A tryptophan sits in a loop of our target, between a proline and an arginine, near a helix and strands rich in hydrophobic side chains. The target is a methyltransferase FkbM domain-containing protein from unclassified Candidatus Gastranaerophilales, and its partner is a 94-residue minibinder.

Target: MEKFILDGRLNIIPFALGNEEKVGNFYLNKQLSVCSYCDFSNNNPPADMAKWEKIQINATTMDKFCCNNNIMPDFIKMDIEGAEMPALEGGMKTIQECRPQLAISIYHSNEDFINIPLYLNKNLKNYHFKLGHYSPWRSETVLYAIPQEIKF

Starting binder: GRRRRFVERVEAAVAARLRRALARIPASDVDRKSDLLVALFGRESAEVERRYAGDPELRSLGHVGVYRAVFRVLAEVLGGAPELSSELAIDDND

Backbone model:
Amino acid sequence: MEKFILDGRLNIIPFALGNEEKVGNFYLNKQLSVCSYCDFSNNNPPADMAKWEKIQINATTMDKFCCNNNIMPDFIKMDIEGAEMPALEGGMKTIQECRPQLAISIYHSNEDFINIPLYLNKNLKNYHFKLGHYSPWRSETVLYAIPQEIKF
Amino acid sequence: GRRRRFVERVEAAVAARLRRALARIPASDVDRKSDLLVALFGRESAEVERRYAGDPELRSLGHVGVYRAVFRVLAEVLGGAPELSSELAIDDND
Repeated sequence: MEKFILDGRLNIIPFALGNEEKVGNFYLNKQLSVCSYCDFSNNNPPADMAKWEKIQINATTMDKFCCNNNIMPDFIKMDIEGAEMPALEGGMKTIQECRPQLAISIYHSNEDFINIPLYLNKNLKNYHFKLGHYSPWRSETVLYAIPQEIKF
Repeated sequence: GRRRRFVERVEAAVAARLRRALARIPASDVDRKSDLLVALFGRESAEVERRYAGDPELRSLGHVGVYRAVFRVLAEVLGGAPELSSELAIDDND
């Protein structure tokens, strides 16, 4: 399950975000929860289920979730282990309409590092982009997207 | 500081190499430029890993330099120069 910060409030929602609605599996590691993961392909189960719990999970889009719940985000933070691009694709109407500040982890792949800024620049008008790096280690790179009508 | 100057040297050298490689592609062909940039990013990251294998701090700073160079050149491909900000967790002042 993914943790969301929408509209300045913390809500824990039992859905994965993506570019389409679908059903998948969430594998909870009973001993070390940080190893837990989602598998919507049904192709990557753990080798030994004795340490794991399988929970059926639904994916939704940010657009459907926000529309169904009447949510207009002011700030979106994403660090979802490489699912950022699908989540942005599934939420682009919401982002275009609400013009939130974005903080998107882009270090999960070289493709994401290039393609996420390209996608946002193509689809968002009058946003400024900044790159932040918060660690002496090579990871922890965040793309900030700030709408021009606000100051940060 | 000394760490900031190292990052800036790496950034400048990498950006120059990226620009030379991309110069062969028409300015309007953003897709070809971005594809090449992804590949070059991987090559530059691997070079940092090899060159600074024995020094984790310089390796980390080298990667920051590469990230900054790639992001700057990407901004140029998009027809602008988005504001870049790099916050190092240590010794930003020398």

Every structure and binding effect here, however plausible, is computed rather than measured. Each mutant is made from, and compared with, the best design so far, which we call the template. Mutations are always in the binder, and the residues they touch are the target's.

We begin in the binder's third helix, where S60 rests on W137 and hydrogen-bonds to the backbone of P136 and W137. Which way does S60D shift affinity?

Result: Upward, by prediction, and this mutant becomes the template. D60 keeps the packing but loses those hydrogen bonds. Elsewhere, binder H63 gains a hydrogen bond to R138, and binder E83 pairs its backbone with F129. An acid may suit the neighbourhood of the positive R138.

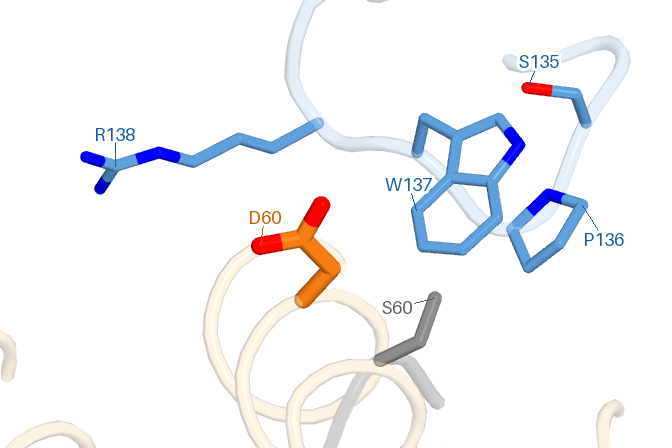
S60D beside target S135 to R138, with the old side chain gray, the new one orange and the target blue. Each close-up shows one of several predicted models, with close polar atoms joined by dashes; a bond that most other predictions lack is treated as absent in the text.

A81, in a binder loop, only grazes N121. How does A81H compare with the template?

Result: It is predicted to fall far short. No reliable pose emerges, so contacts cannot tell us why.

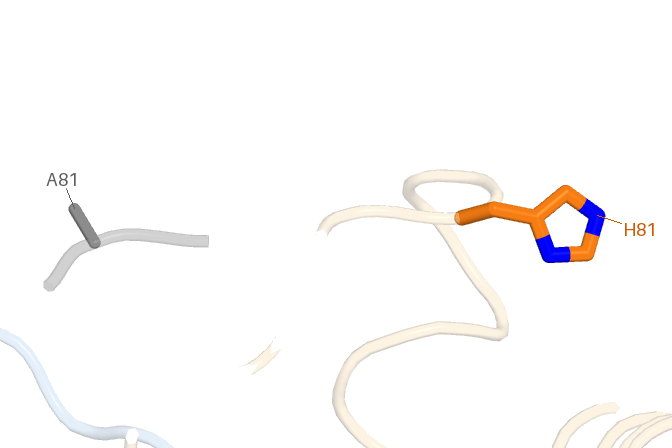
A81H laid onto the template's pose, with no target residue near enough to draw.

L74, in the third helix, lies against I114, P117 and L118. S85, in the binder's strand, hydrogen-bonds to H128 and pairs backbones with F129 and L131. Is binding gained or reduced with L74N/S85T?

Result: Reduced, in the model. N74 hydrogen-bonds to the I114 backbone but leaves P117, while T85 holds no steady contact. A polar group on a greasy patch could be responsible, as could the lost strand pairing.

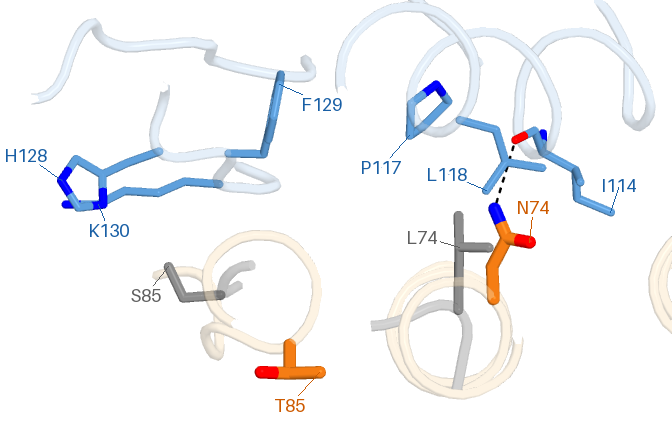
L74N/S85T with target I114, P117, L118 and H128 to K130.

F41, in the second helix, covers N110, F113 and I114, while loop residue I90 brushes H133 and S135. Is F41Y/I90V a weaker or stronger partner?

Result: Weaker, the prediction suggests. Y41 keeps the same neighbours, V90 has no lasting contact, and binder H63 lets go of R138. We cannot assign the loss to either mutation alone.

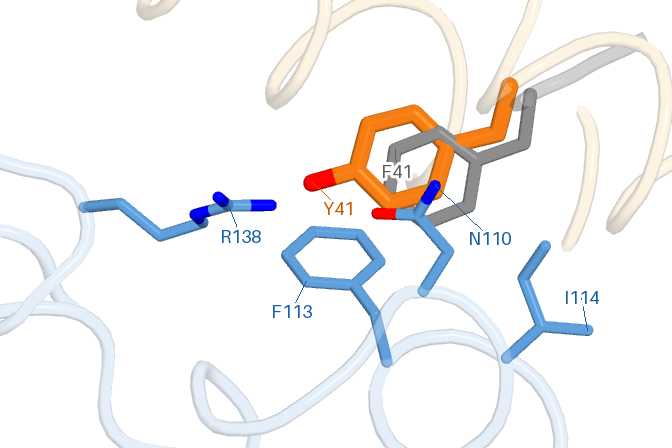
F41Y with target N110, F113, I114 and R138.

V64, in the third helix, leans on H133. What does V64I do to binding?

Result: Predicted binding is about the same, and we keep the template. I64 also reaches P136 and R138, so there seems to be room for the extra carbon but little reward.

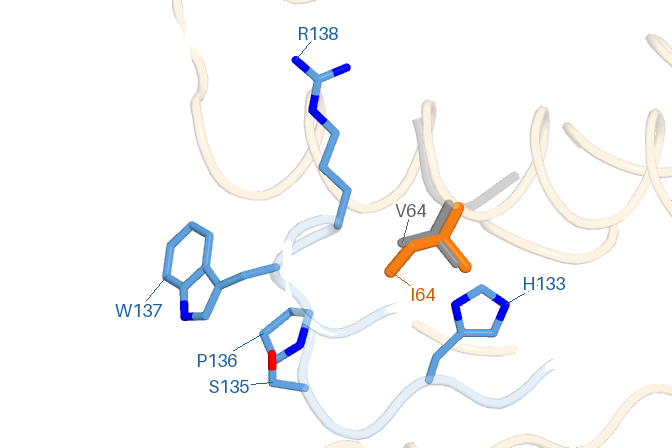
V64I with target H133 and S135 to R138.

Further along that helix, F71 nestles among F113, P117, F129, L131 and L143. Is F71I affinity-enhancing, affinity-reducing or neutral?

Result: Strongly affinity-reducing, as computed. Of those partners, I71 retains only F113. Isoleucine is hydrophobic too, but probably lacks the reach and flat face to fill this pocket.

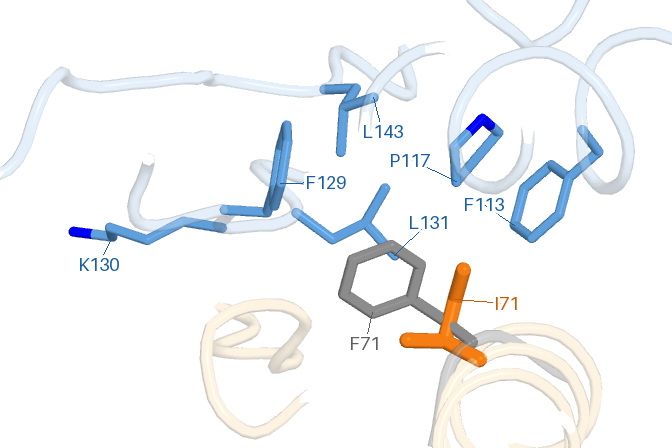
F71I amid target F113, P117, F129, K130, L131 and L143.

L37, in the second helix, sits against I114. In which direction does L37A move affinity?

Result: Downward; affinity is expected to drop. A37 scarcely reaches I114, so the smaller side chain presumably leaves hydrophobic surface uncovered.

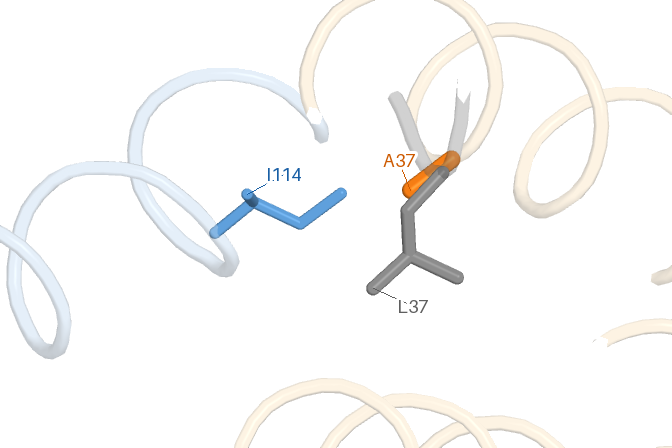
L37A beside target I114.

Its neighbour V38 touches E111 and I114, and L84, in the strand, touches F129. How does V38R/L84W measure up?

Result: It outperforms the template in the prediction and replaces it. R38 stays on I114 and hydrogen-bonds to N115, while W84 spreads across P117, N121 and F129. Binder E87 also picks up Y134. The new polar bond and the broader ring are both plausible contributors, but neither is tested alone.

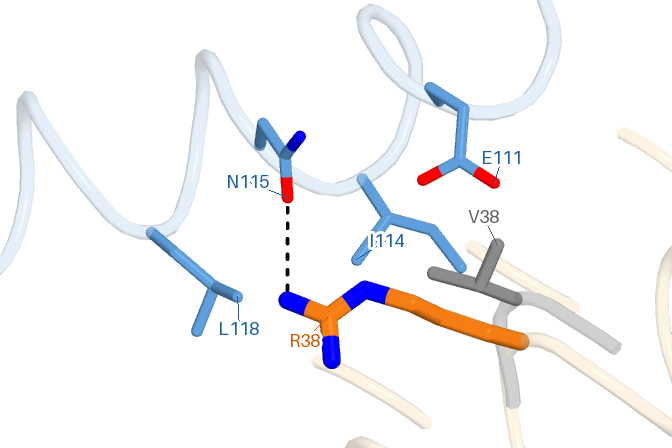
V38R with target E111, I114, N115 and L118.

Strand residue E87 now pairs backbones with L131 and H133, packs and hydrogen-bonds with Y134, and forms a salt bridge to K130. Does E87D gain or lose binding?

Result: Neither; modelled binding hardly changes, and E87 stays. The shorter acid keeps everything except the salt bridge, which therefore looks dispensable.

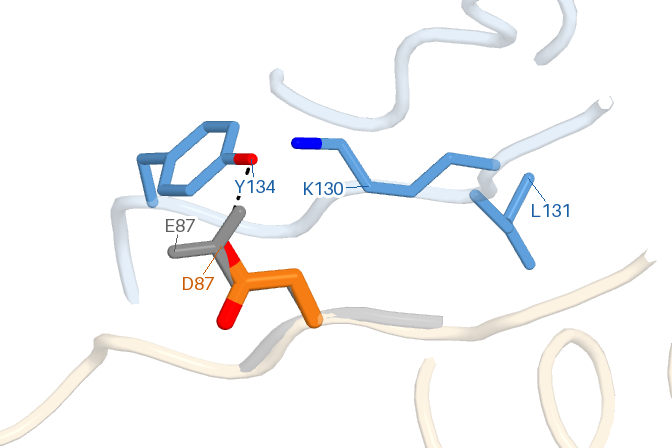
E87D with target K130, L131 and Y134.

In this template, F71 contacts F113, F129, K130, L131 and L143. Does F71S make a stronger or weaker partner?

Result: Much weaker, by prediction. S71 merely skims F113 and L131, and binder E83 and S85 lose their hydrogen bonds to H128. A small polar side chain likely leaves the pocket empty.

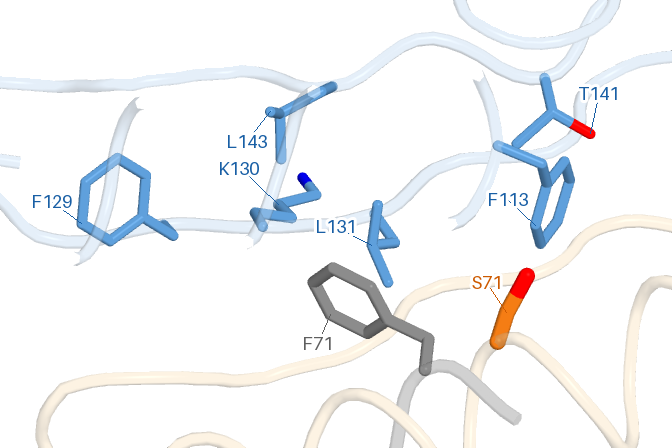
F71S amid target F113, F129, K130, L131, T141 and L143.

L88, in the strand, rests on H133. What is the consequence of L88I?

Result: Reduced binding, as modelled. I88 leaves H133 and only brushes L131, while binder E87 loses Y134. The size is unchanged, so branching nearer the backbone may be what unsettles this stretch.

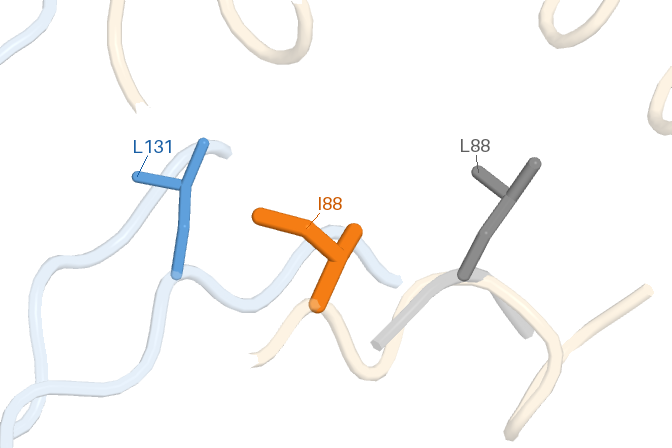
L88I near target L131, with the old binder laid onto the new pose.

Y67, in the third helix, lies against F113, R138 and T141. How would you categorise Y67W?

Result: Roughly affinity-neutral in the prediction, so Y67 stays. W67 adds Y107, and binder D60 forms a salt bridge with R138, but binder L74 slips off P117. Either aromatic ring appears to serve.

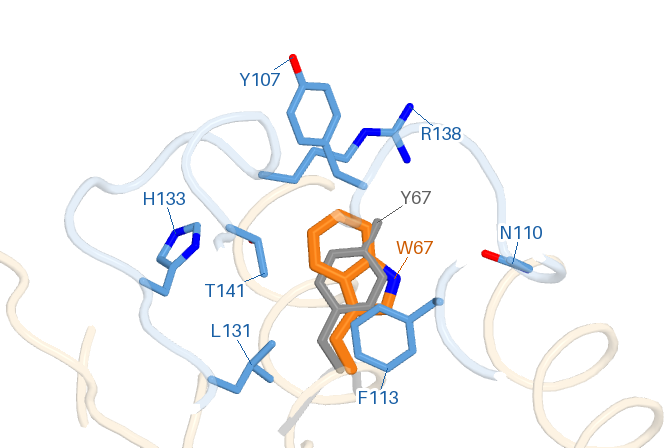
Y67W with target Y107, N110, F113, L131, H133, R138 and T141.

V70, in the same helix, touches F113 and I114, and E87 holds K130, L131, H133 and Y134. Where does V70W/E87S take affinity?

Result: Sharply downward, by computation. W70 adds L118, but binder L74 and L78 lose P117 and L118 respectively, and S87 gives up the strand pairing and Y134. The bulky ring may displace the helix, or serine may loosen the strand; this mutant cannot separate the two.

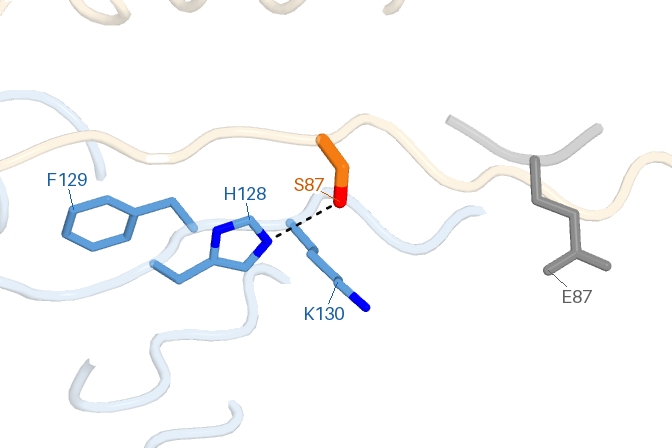
E87S near target H128, F129 and K130, with the old binder laid onto the new pose.

Consider F71 again, seated among F113, F129, K130, L131 and L143. How does F71E fare against the template?

Result: It falls far short in the prediction, with no dependable pose. Burying a charge among hydrophobic residues would be costly, a likely addition to the price of losing the ring.

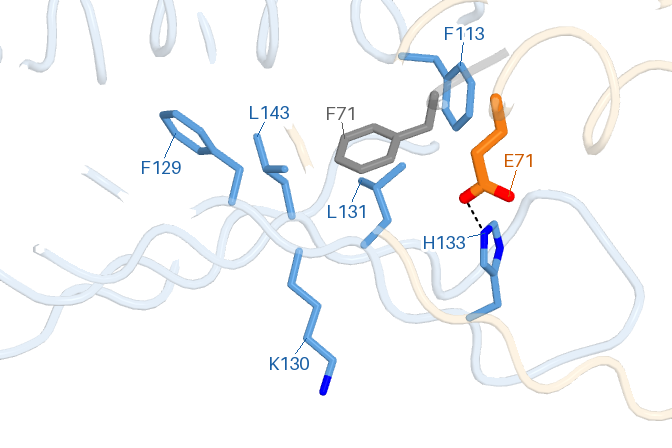
F71E with target F113, F129, K130, L131, H133 and L143.

G80, in the loop before the strand, makes no steady contact with the target. Is binding gained or reduced with G80K?

Result: Gained, in the model, and this becomes the template. K80 only just reaches N121, and binder E83 loses its backbone pairing with F129. The contacts do not explain the improvement.

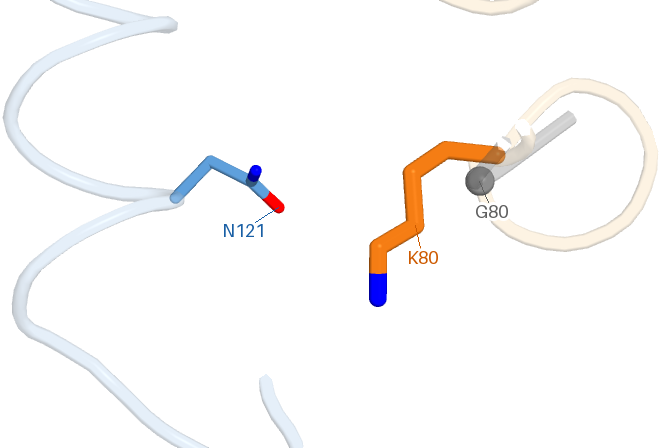
G80K near target N121.

Here F71 packs against F113, F129, L131 and L143. Is F71V a weaker or stronger partner?

Result: Far weaker, the model indicates. V71 touches only F113. Binder S45 loses its hydrogen bond to N110, and binder E49 and D60 lose polar links to R138. As with isoleucine, hydrophobicity without the ring's size and shape seems insufficient.

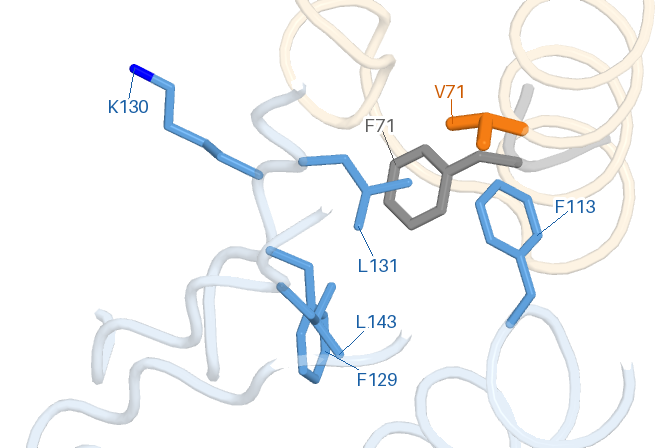
F71V amid target F113, F129, K130, L131 and L143.

The best design overall carries V38R/S60D/G80K/L84W. It is predicted to bind far better than the start, with a confidently modelled interface.

Final binder: GRRRRFVERVEAAVAARLRRALARIPASDVDRKSDLLRALFGRESAEVERRYAGDPELRDLGHVGVYRAVFRVLAEVLGKAPEWSSELAIDDND

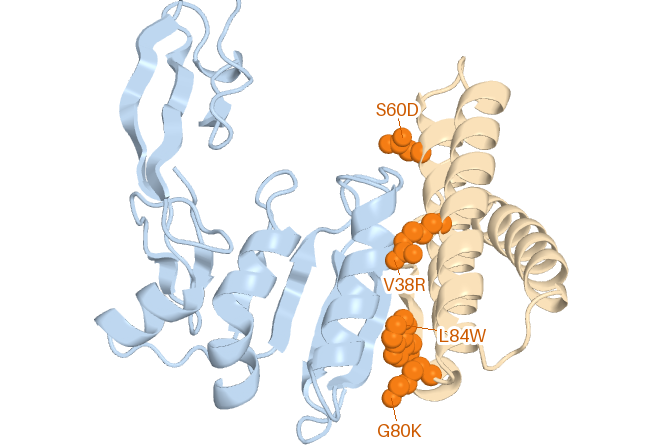
The final complex, with the target pale blue, the binder pale orange and the changed side chains as orange spheres.

So what does this target want? Above all, the predictions favor phenylalanine at binder position 71, in the pocket of target F113, F129, L131 and L143. Smaller aliphatic, polar and charged replacements all fare far worse. Around it, they favor hydrophobic cover of the target helix by L37, F41, V70 and L74, with tyrosine or tryptophan at 67.

They also favor a strand that pairs with target F129, L131 and H133, carrying S85, either acid at 87, and leucine over isoleucine at 88. At the margins, they prefer aspartate at 60 near target R138, lysine at 80, and R38 together with W84.

By these predictions, avoid shrinking L37, placing histidine at 81, or combining mutations that disturb both the helix packing and the strand. Extra contacts alone, as V64I and Y67W show, need not raise predicted affinity.